The target is bis(5'-nucleosyl)-tetraphosphatase [asymmetrical] from unclassified Candidatus Peregrinibacteria.

Target sequence: MAREHSAGIIVFRRVRDKQLYLILHYQAGHWGFPKGHIEFEETDKEAATREVAEETGIYSIDIDDNFHEELKYMFTDGDHKILKTVTFFLGETNQEEVTLSKEHKDYKWLPFNFAYKTVTFESTKELLRKADDYLNSQSDGNL

Starting minibinder: MRRLTLREKAAIVDILFMGAHRAGDAEGVAASIKAVIESMELKGKPLRELLEFLSEQAEEAEGEQREVFEEAARQVEEFIREE

Backbone model:
Amino acid sequence: MAREHSAGIIVFRRVRDKQLYLILHYQAGHWGFPKGHIEFEETDKEAATREVAEETGIYSIDIDDNFHEELKYMFTDGDHKILKTVTFFLGETNQEEVTLSKEHKDYKWLPFNFAYKTVTFESTKELLRKADDYLNSQSDGNL
Amino acid sequence: MRRLTLREKAAIVDILFMGAHRAGDAEGVAASIKAVIESMELKGKPLRELLEFLSEQAEEAEGEQREVFEEAARQVEEFIREE
């Protein structure tokens, strides 16, 4: 079984007591997180960091060591079955400025409720909820 | 015109299943296919290659995954005819 692997980061900033999530508007019309294919001998984290930098210009990200989520899909290429996986990390940045690649037409920094309404696909909404629940549990549950 | 690469096929499947979780989820498929079609057109890839790929996946898949691929293929075919 052959494999295709992508990685991305749910990127957030802390402003006062709130998490603001980075949501990208793809030229294809949907809103989601930055991600892309693993290249050469990259680790998942190296690929995710590189893709965020390429797509958004954000280079300073502290990736959480205890959060990752995987999405898995199967498809066929000729006679070969392919396992597609996407790994999402969670990462904090202090960079507010975003420089988009040509694949994107807009971006927003949004608190959870607005981010949840803005991301297009149900799997993306589920990832965002898991990330927000995780971050809120780290602040000792007094939220 | 170039054939779809493995990387492009993987990206198509990723988008499709981000929006469509189960059989009968035509609205999820519609949202995903809209994004896939736009991506194909932005990259100059022919939609007939997309249709062929989705049809092949539908022939090989089973259960709910097959139904998702079948619905996706139907929607791409309808889009092509309406152009």
């Amino acid at each position: 079984m052959a494999r295709e692997h992508s990685a991305g980061i749910i990127v957030f900033r802390r402003v006062r007591d709130k998490q603001l999530y980075l949501i990208l508007h793809y030229q294809a019309g949907h809103w989601g997180f930055p991600k892309g294919h693993i290249e050469f001998e990259e680790t998942d984290k190296e690929a995710a960091t590189r893709e965020v930098a390429e797509e958004t210009g954000i280079y300073s990200i502290d990736i959480d060591d205890n959060f990752h989520e995987e999405l898995k899909y199967m498809f066929t290429d000729g006679d070969h079955k392919i396992l597609k996986t996407v790994t999402f990390f969670l990462g904090e940045t202090n960079q507010e400025e975003v420089t988009l690649s040509k694949e994107h037409k807009d971006y927003k920094w949004l608190p959870f409720n607005f981010a949840y309404k803005t991301v297009t696909f149900e799997s993306t909404k589920e990832l965002l909820r898991k990330a927000d629940d995780y971050l809120n549990s780290q602040s000792d549950g007094n939220l | 015109m170039r054939r779809l690469t493995l990387r492009e096929k993987a990206a198509i499947v990723d988008i499709l299943f981000m929006g469509a979780h189960r059989a009968g989820d035509a609205e999820g498929v519609a949202a995903s296919i809209k994004a896939v079609i736009e991506s194909m057109e932005l990259k100059g890839k022919p939609l007939r290659e997309l249709l062929e790929f989705l049809s092949e996946q539908a022939e090989e898949a089973e259960g709910e995954q097959r139904e998702v691929f079948e619905e996706a293929a139907r929607q791409v075919e309808e889009f092509i005819r309406e152009e």

Every structure here is modeled, so each effect on binding is a prediction rather than a measurement.

Take p.Asp14Glu/p.Ala35Ser in the binder: good idea or bad idea for binding?

Prediction: Bad idea; modeled binding drops, and the starting design remains the incumbent, our best so far. Asp14, in helix 1, forms a salt bridge with target Lys35 and rests against target Lys84, while Ala35, in helix 2, meets target His30. The mutant cannot be placed reliably. Glutamate keeps the charge, so its extra length may be the trouble, but the serine could also be responsible.

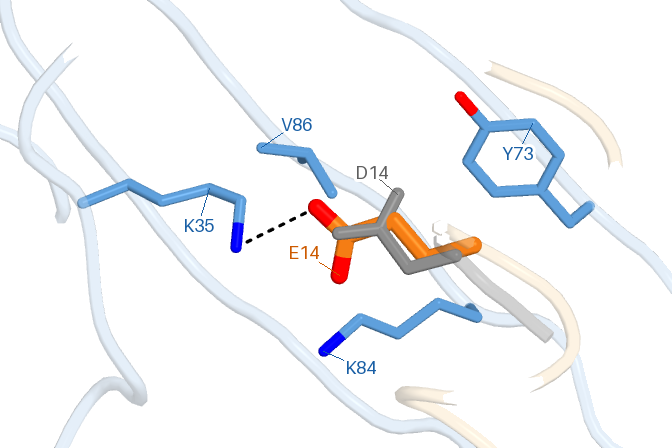
Binder p.Asp14Glu, with the old side chain gray, the new one orange, and target Lys35, Tyr73, Lys84 and Val86 blue. The close-ups each come from a single predicted structure, whose polar contacts are dashed; the discussion ignores those that don't recur across predictions.

Can the p.Leu6Asn/p.Glu60Asn mutant out-bind the incumbent?

Prediction: No, it is expected to fall far short. Leu6, in helix 1, nestles among target Glu4, Phe75, Asp77 and Ile82, whereas Glu60, in helix 3, only grazes target Thr76. No dependable arrangement emerges for the mutant. Losing leucine's hydrophobic packing seems the likelier cause, though neither substitution is tested alone.

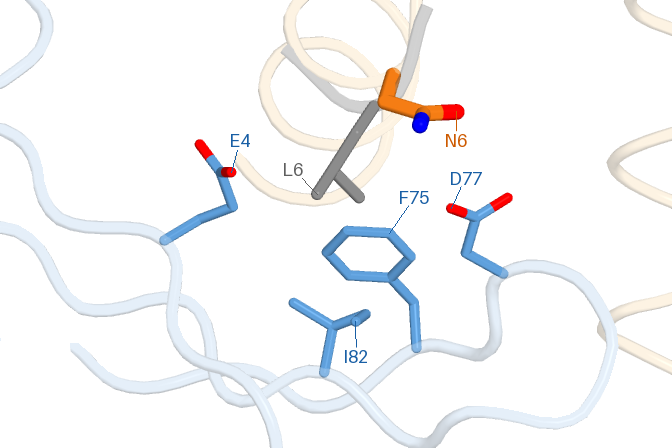
Binder p.Leu6Asn, overlaid on the earlier design's pose, with target Glu4, Phe75, Asp77 and Ile82.

Would p.Ser32Ala help or hurt the interaction with the target?

Prediction: Help, and this mutant becomes the incumbent. Position 32, in helix 2, just brushes target Phe121 before and after, so the contacts do not explain the gain. Alanine favors helices and may better suit an aromatic neighbor.

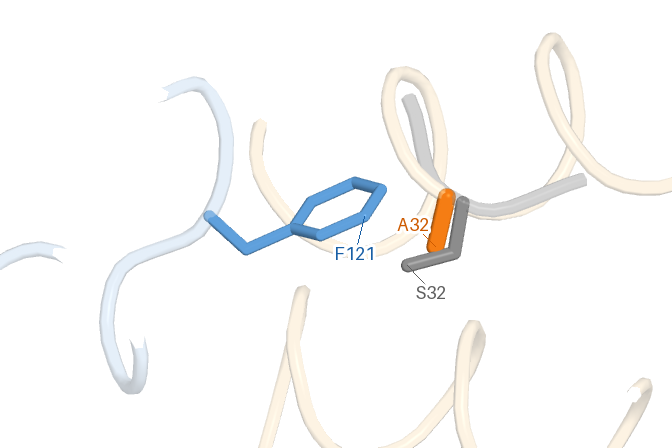
Binder p.Ser32Ala beside target Phe121.

How about p.Gly19Ser/p.Ala35Pro: good idea or bad?

Prediction: Bad idea; computed binding drops steeply. Gly19, in helix 1, lightly touches target Phe121, and binder Ala35 skims target Ala28, His30 and Phe121. Where the mutant sits is uncertain. Proline lacks the backbone hydrogen that a helix uses for bonding and could distort helix 2, while serine may crowd a spot that suits glycine.

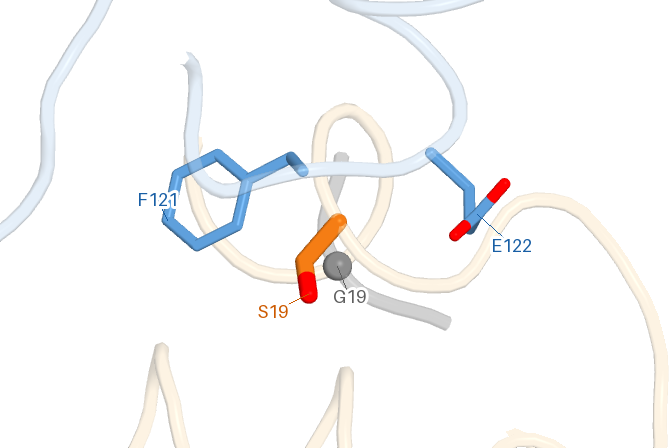
Binder p.Gly19Ser with target Phe121 and Glu122.

Can p.Arg7Gln/p.Lys9Gly bind more tightly than the incumbent?

Prediction: No, its modeled binding is far weaker. In helix 1, Arg7 lies against target His37 and hydrogen-bonds to it, while Lys9 rests on target Phe75 and pairs with target Asp77. The mutant finds no convincing placement. Removing both positive side chains probably sacrifices these interactions, and glycine may also loosen the helix.

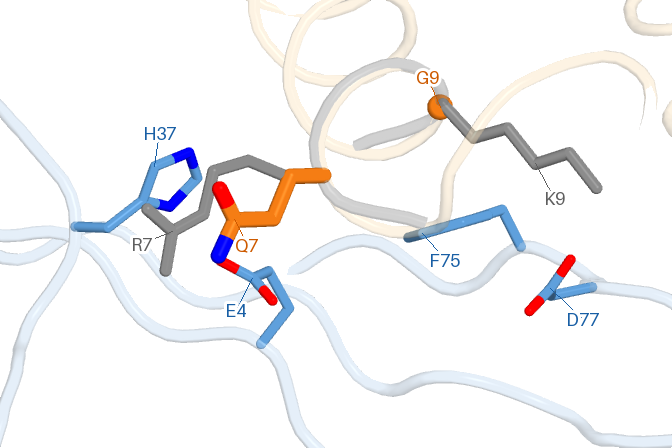
Binder p.Arg7Gln/p.Lys9Gly with target Glu4, His37, Phe75 and Asp77.

Would p.Ala10Phe/p.Asp14Phe help or hurt?

Prediction: Hurt. In helix 1, little Ala10 fits against target Glu4 and Phe75, and Asp14 pairs with target Lys35. The new contacts are too uncertain to read, but the rings plausibly overfill this face while removing a useful charge.

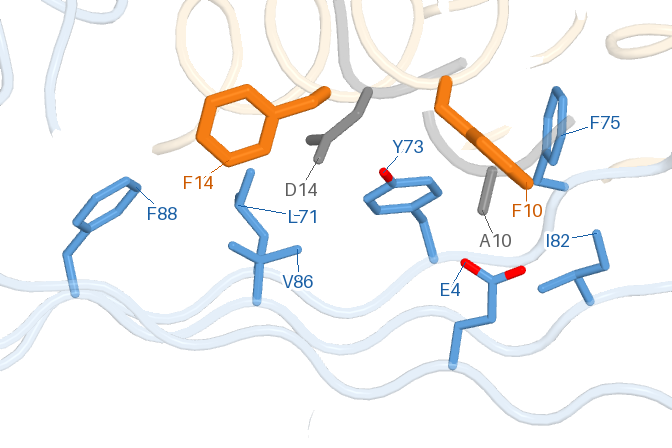
Binder p.Ala10Phe/p.Asp14Phe among target residues including Glu4, Tyr73, Phe75 and Phe88.

Is p.Glu38Lys a good idea or a bad one for binding?

Prediction: Good idea; predicted affinity rises, and Lys38 is carried forward. Either side chain at this helix 2 position leans on target Ala28, so the contacts offer no explanation. The charge reversal might improve longer-range electrostatics, with the target or within the binder.

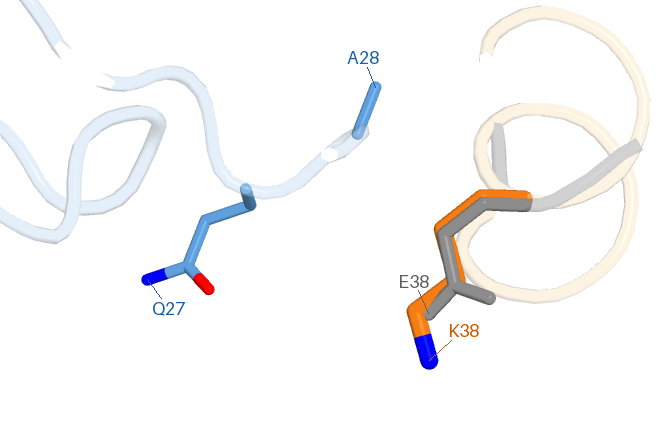
Binder p.Glu38Lys near target Gln27 and Ala28.

Can the p.Gln57Arg mutant outdo the incumbent?

Prediction: No, it falls short by a wide margin. Gln57, in helix 3, sits against target Thr76 and hydrogen-bonds to its backbone. With arginine there, the model cannot settle on a binding mode. Perhaps the longer, charged side chain cannot fit so close to the target's strand.

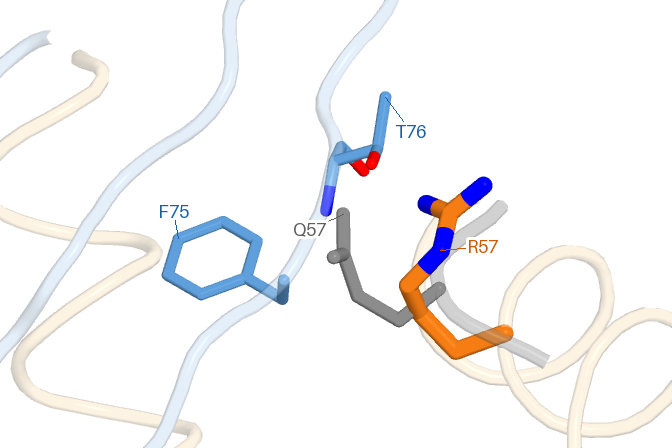
Binder p.Gln57Arg with target Phe75 and Thr76.

Would p.Lys45Val help the interaction or hurt it?

Prediction: Help, so Val45 stays. Neither residue at this loop position keeps in contact with the target. Elsewhere, binder Met18 trades contact with target Lys35 for target Ser123, and binder His21 gains contact with target Glu122. The benefit looks indirect, perhaps arising from how the loop positions the helices.

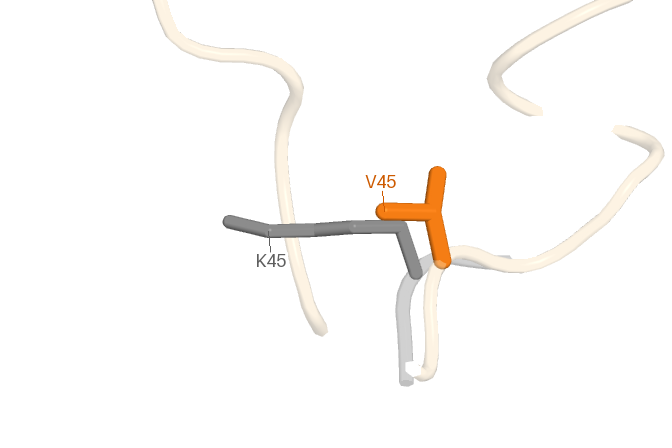
Binder p.Lys45Val, with no target residue close enough to draw.

Consider p.Met18Lys: good idea or bad idea?

Prediction: Bad idea; expected binding weakens. Met18, in helix 1, lies against target Phe121, Ser123 and Thr124. Lysine keeps the Phe121 contact and the backbone hydrogen bonding to Ser123, even adding a bond to target Glu122, but brings its positive charge close to target Lys35. Binder Asp14 also gives up packing against target Lys84 and engages target Tyr73. Repulsion and poorer packing probably outweigh the added bonds.

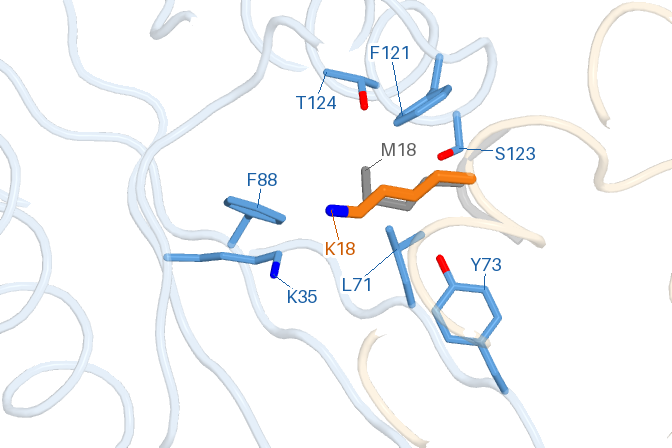
Binder p.Met18Lys among target residues including Lys35, Phe121, Ser123 and Thr124.

Can p.Phe17Met out-bind the incumbent?

Prediction: No, its computed affinity falls short. Both residues at this helix 1 position touch target Tyr73, so no lost partner accounts for the result. A flat, rigid ring may simply match the tyrosine better than a flexible chain does.

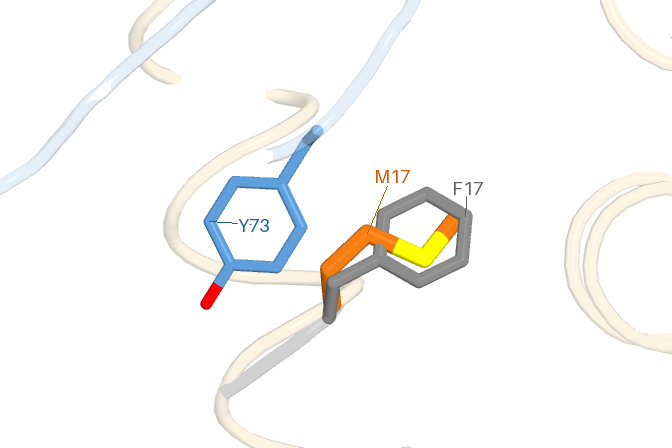
Binder p.Phe17Met beside target Tyr73.

Would p.Ala10Ser/p.Glu56Arg help or hurt the interaction?

Prediction: Help, and both substitutions join the incumbent. Ser10 gives up alanine's contact with target Glu4, keeps target Phe75, and hydrogen-bonds to target His37 and Lys84. In helix 3, Arg56 just reaches target Gly78, where glutamate has no lasting partner. Meanwhile, binder Asp14 turns its contact with Lys84 into a salt bridge, and binder Met18 shifts its packing from target Ser123 to target Lys35 and Phe88. A small hydroxyl seems to suit the polar surroundings of position 10, although arginine may share the credit.

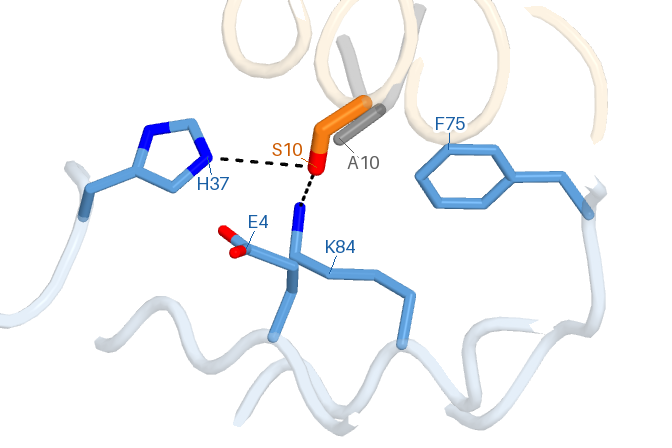
Binder p.Ala10Ser with target Glu4, His37, Phe75 and Lys84.

What about p.Val13Ala/p.Gln57Ser: good or bad for binding?

Prediction: Good; modeled affinity rises, and both are kept. Ala13, in helix 1, retains valine's contacts with target Tyr73 and Phe75. Ser57 preserves the hydrogen bond to the backbone of target Thr76 and adds bonding to its side chain. New packing also joins binder Lys9, Ile15 and Glu60 to target Asp77, His30 and Lys81, respectively. Smaller residues may let the surfaces draw closer, which would fit arginine's poor showing at position 57, but the two effects cannot be separated.

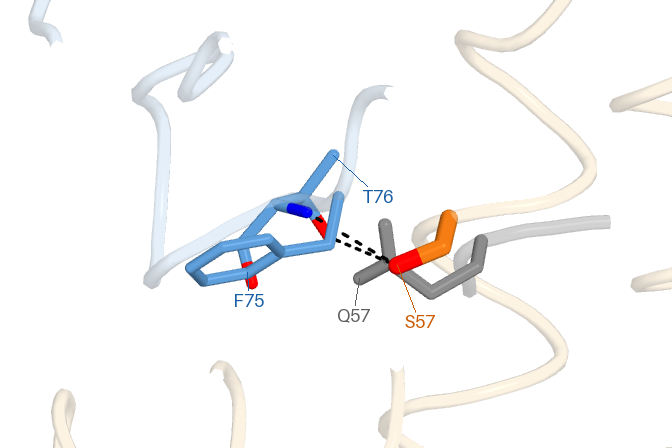
Binder p.Gln57Ser with target Phe75 and Thr76.

Can the p.Met18Tyr/p.Arg56Leu mutant beat the incumbent?

Prediction: No, it falls far behind. Like methionine, Tyr18 contacts target Lys35, Leu71, Phe88 and Phe121, but it loses the backbone hydrogen bond to target Glu122. In the incumbent, Arg56 now bonds to the backbone of target Gly78 and forms a salt bridge with target Asp79; leucine merely grazes target Thr76. A new bond from binder Gln65 to the backbone of target Lys72 evidently does not compensate. Tyrosine's bulk, arginine's removal or both could be to blame.

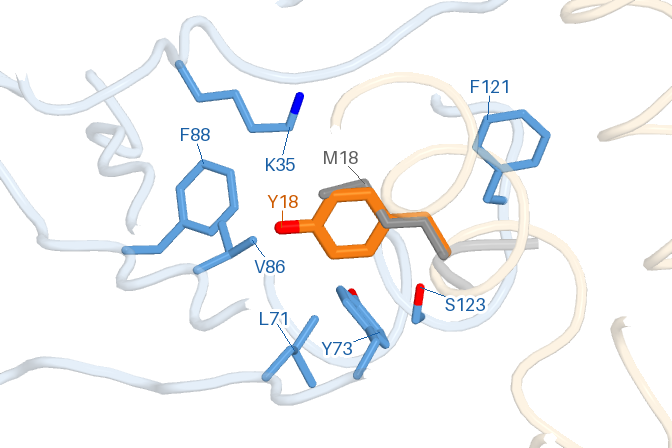
Binder p.Met18Tyr among target residues including Lys35, Leu71, Phe88 and Phe121.

Would p.Ala35Val help or hurt?

Prediction: Neither, really, so Ala35 stays. Valine extends this helix 2 contact from target His30 to target Ala28 and Phe121 as well, but binder Ile15 loses touch with His30. The gain and loss may cancel.

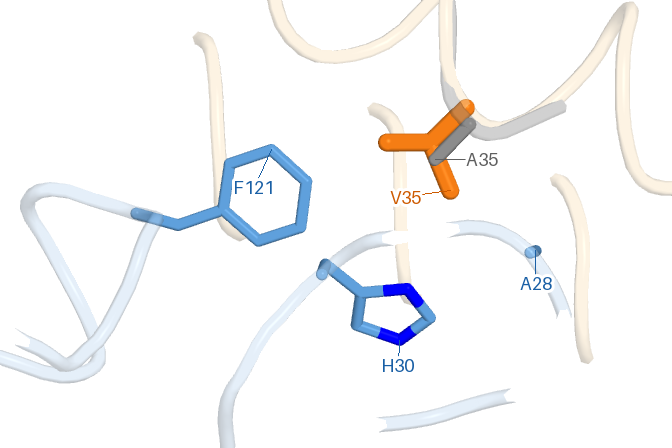
Binder p.Ala35Val with target Ala28, His30 and Phe121.

Try p.Ala11Asp: good idea or bad idea for binding?

Prediction: Neither; computed binding holds steady, and the incumbent stands. Ala11, in helix 1, has no consistent partner, whereas aspartate hydrogen-bonds to target His37. Binder Ala61, however, loses contact with target Met74. The new bond may only repay that loss and the cost of stripping water from a charged group.

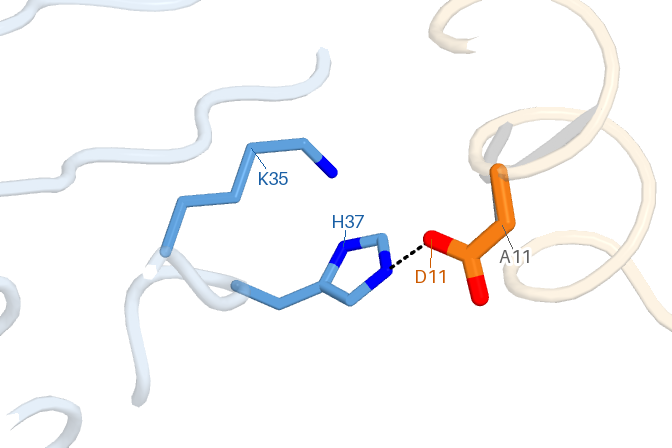
Binder p.Ala11Asp near target Lys35 and His37.

Can the p.Ala26Ser mutant out-bind the incumbent?

Prediction: No, it is expected to tie, and Ala26 is retained. Neither residue at this helix 2 position makes a persistent target contact, so the hydroxyl presumably has little to offer the interface.

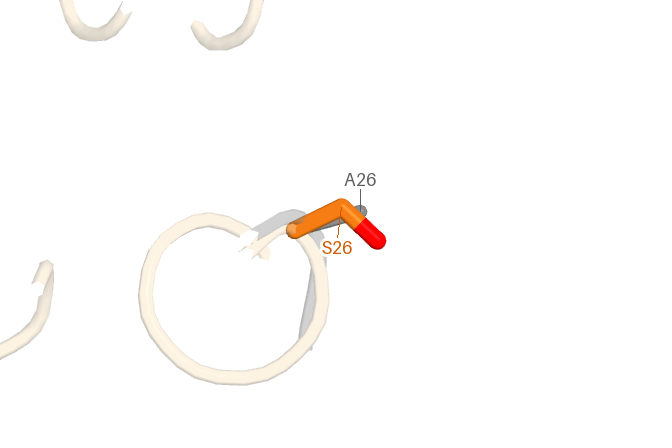
Binder p.Ala26Ser, with no target residue near enough to show.

Would p.His21Pro/p.Phe69Tyr help or hurt the interaction with the target?

Prediction: Help, and both are adopted. The binder's loop residue His21 touches target Glu122 and hydrogen-bonds to target Glu126; proline only skims target Glu122 and Ser123. In exchange, binder Arg22 forms a salt bridge with Glu126, and the backbone of binder Phe17 bonds to Ser123. In helix 4, Tyr69 loses phenylalanine's contact with target Phe75 but stays against target Met74 and hydrogen-bonds to its backbone. A reshaped loop, the new hydroxyl or both may supply the gain.

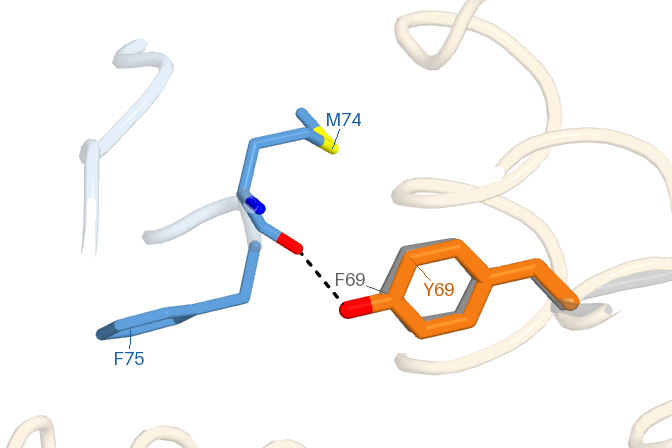
Binder p.Phe69Tyr with target Met74 and Phe75.

This mutant is the best design overall and is predicted to bind far better than the start. It carries p.Ala10Ser/p.Val13Ala/p.His21Pro/p.Ser32Ala/p.Glu38Lys/p.Lys45Val/p.Glu56Arg/p.Gln57Ser/p.Phe69Tyr, and its interface is modeled with confidence.

Final sequence: MRRLTLREKSAIADILFMGAPRAGDAEGVAAAIKAVIKSMELKGVPLRELLEFLSRSAEEAEGEQREVYEEAARQVEEFIREE

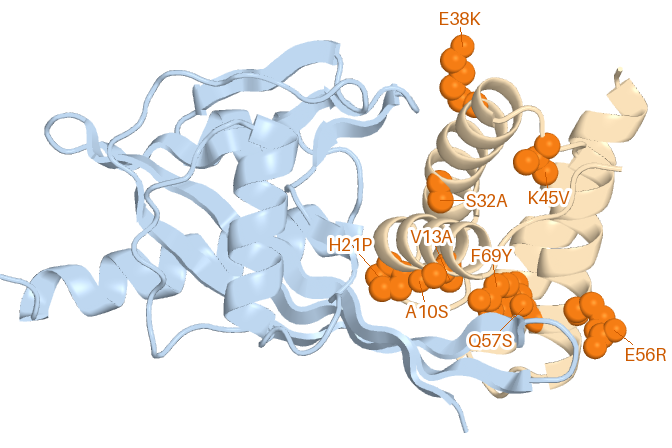
The whole final complex, with the target pale blue, the binder pale orange and side chains that differ from the start as orange spheres.

So what does this target want from a binder? The predictions favor an interface carried by helix 1, with nonpolar side chains against the target's aromatic rings: Leu6 on Phe75, a small Ala13 on Tyr73 and Phe75, an aromatic Phe17 on Tyr73, and a flexible, uncharged Met18 on Phe88 and Phe121. Around these they favor matched polar partners, with binder Asp14 pairing with target Lys35 and Lys84, and a compact Ser10 bonding to target His37 and Lys84. Binder Arg7, Lys9, Arg22 and Arg56 meet target Glu39, Asp77, Glu126 and Asp79, respectively, while hydroxyls at binder positions 57 and 69 engage the target's strand at Thr76 and Met74. Several of these preferences rest on paired substitutions or on contacts alone.

The predictions disfavor lysine at binder position 18, methionine at 17 and arginine at 57. With less certainty about the cause, they also argue against replacing Leu6 or Asp14, removing the charges at 7 and 9, putting bulky rings at 10, 14 or 18, and introducing proline at 35. Extra contacts at 11 or 35 bring no predicted gain.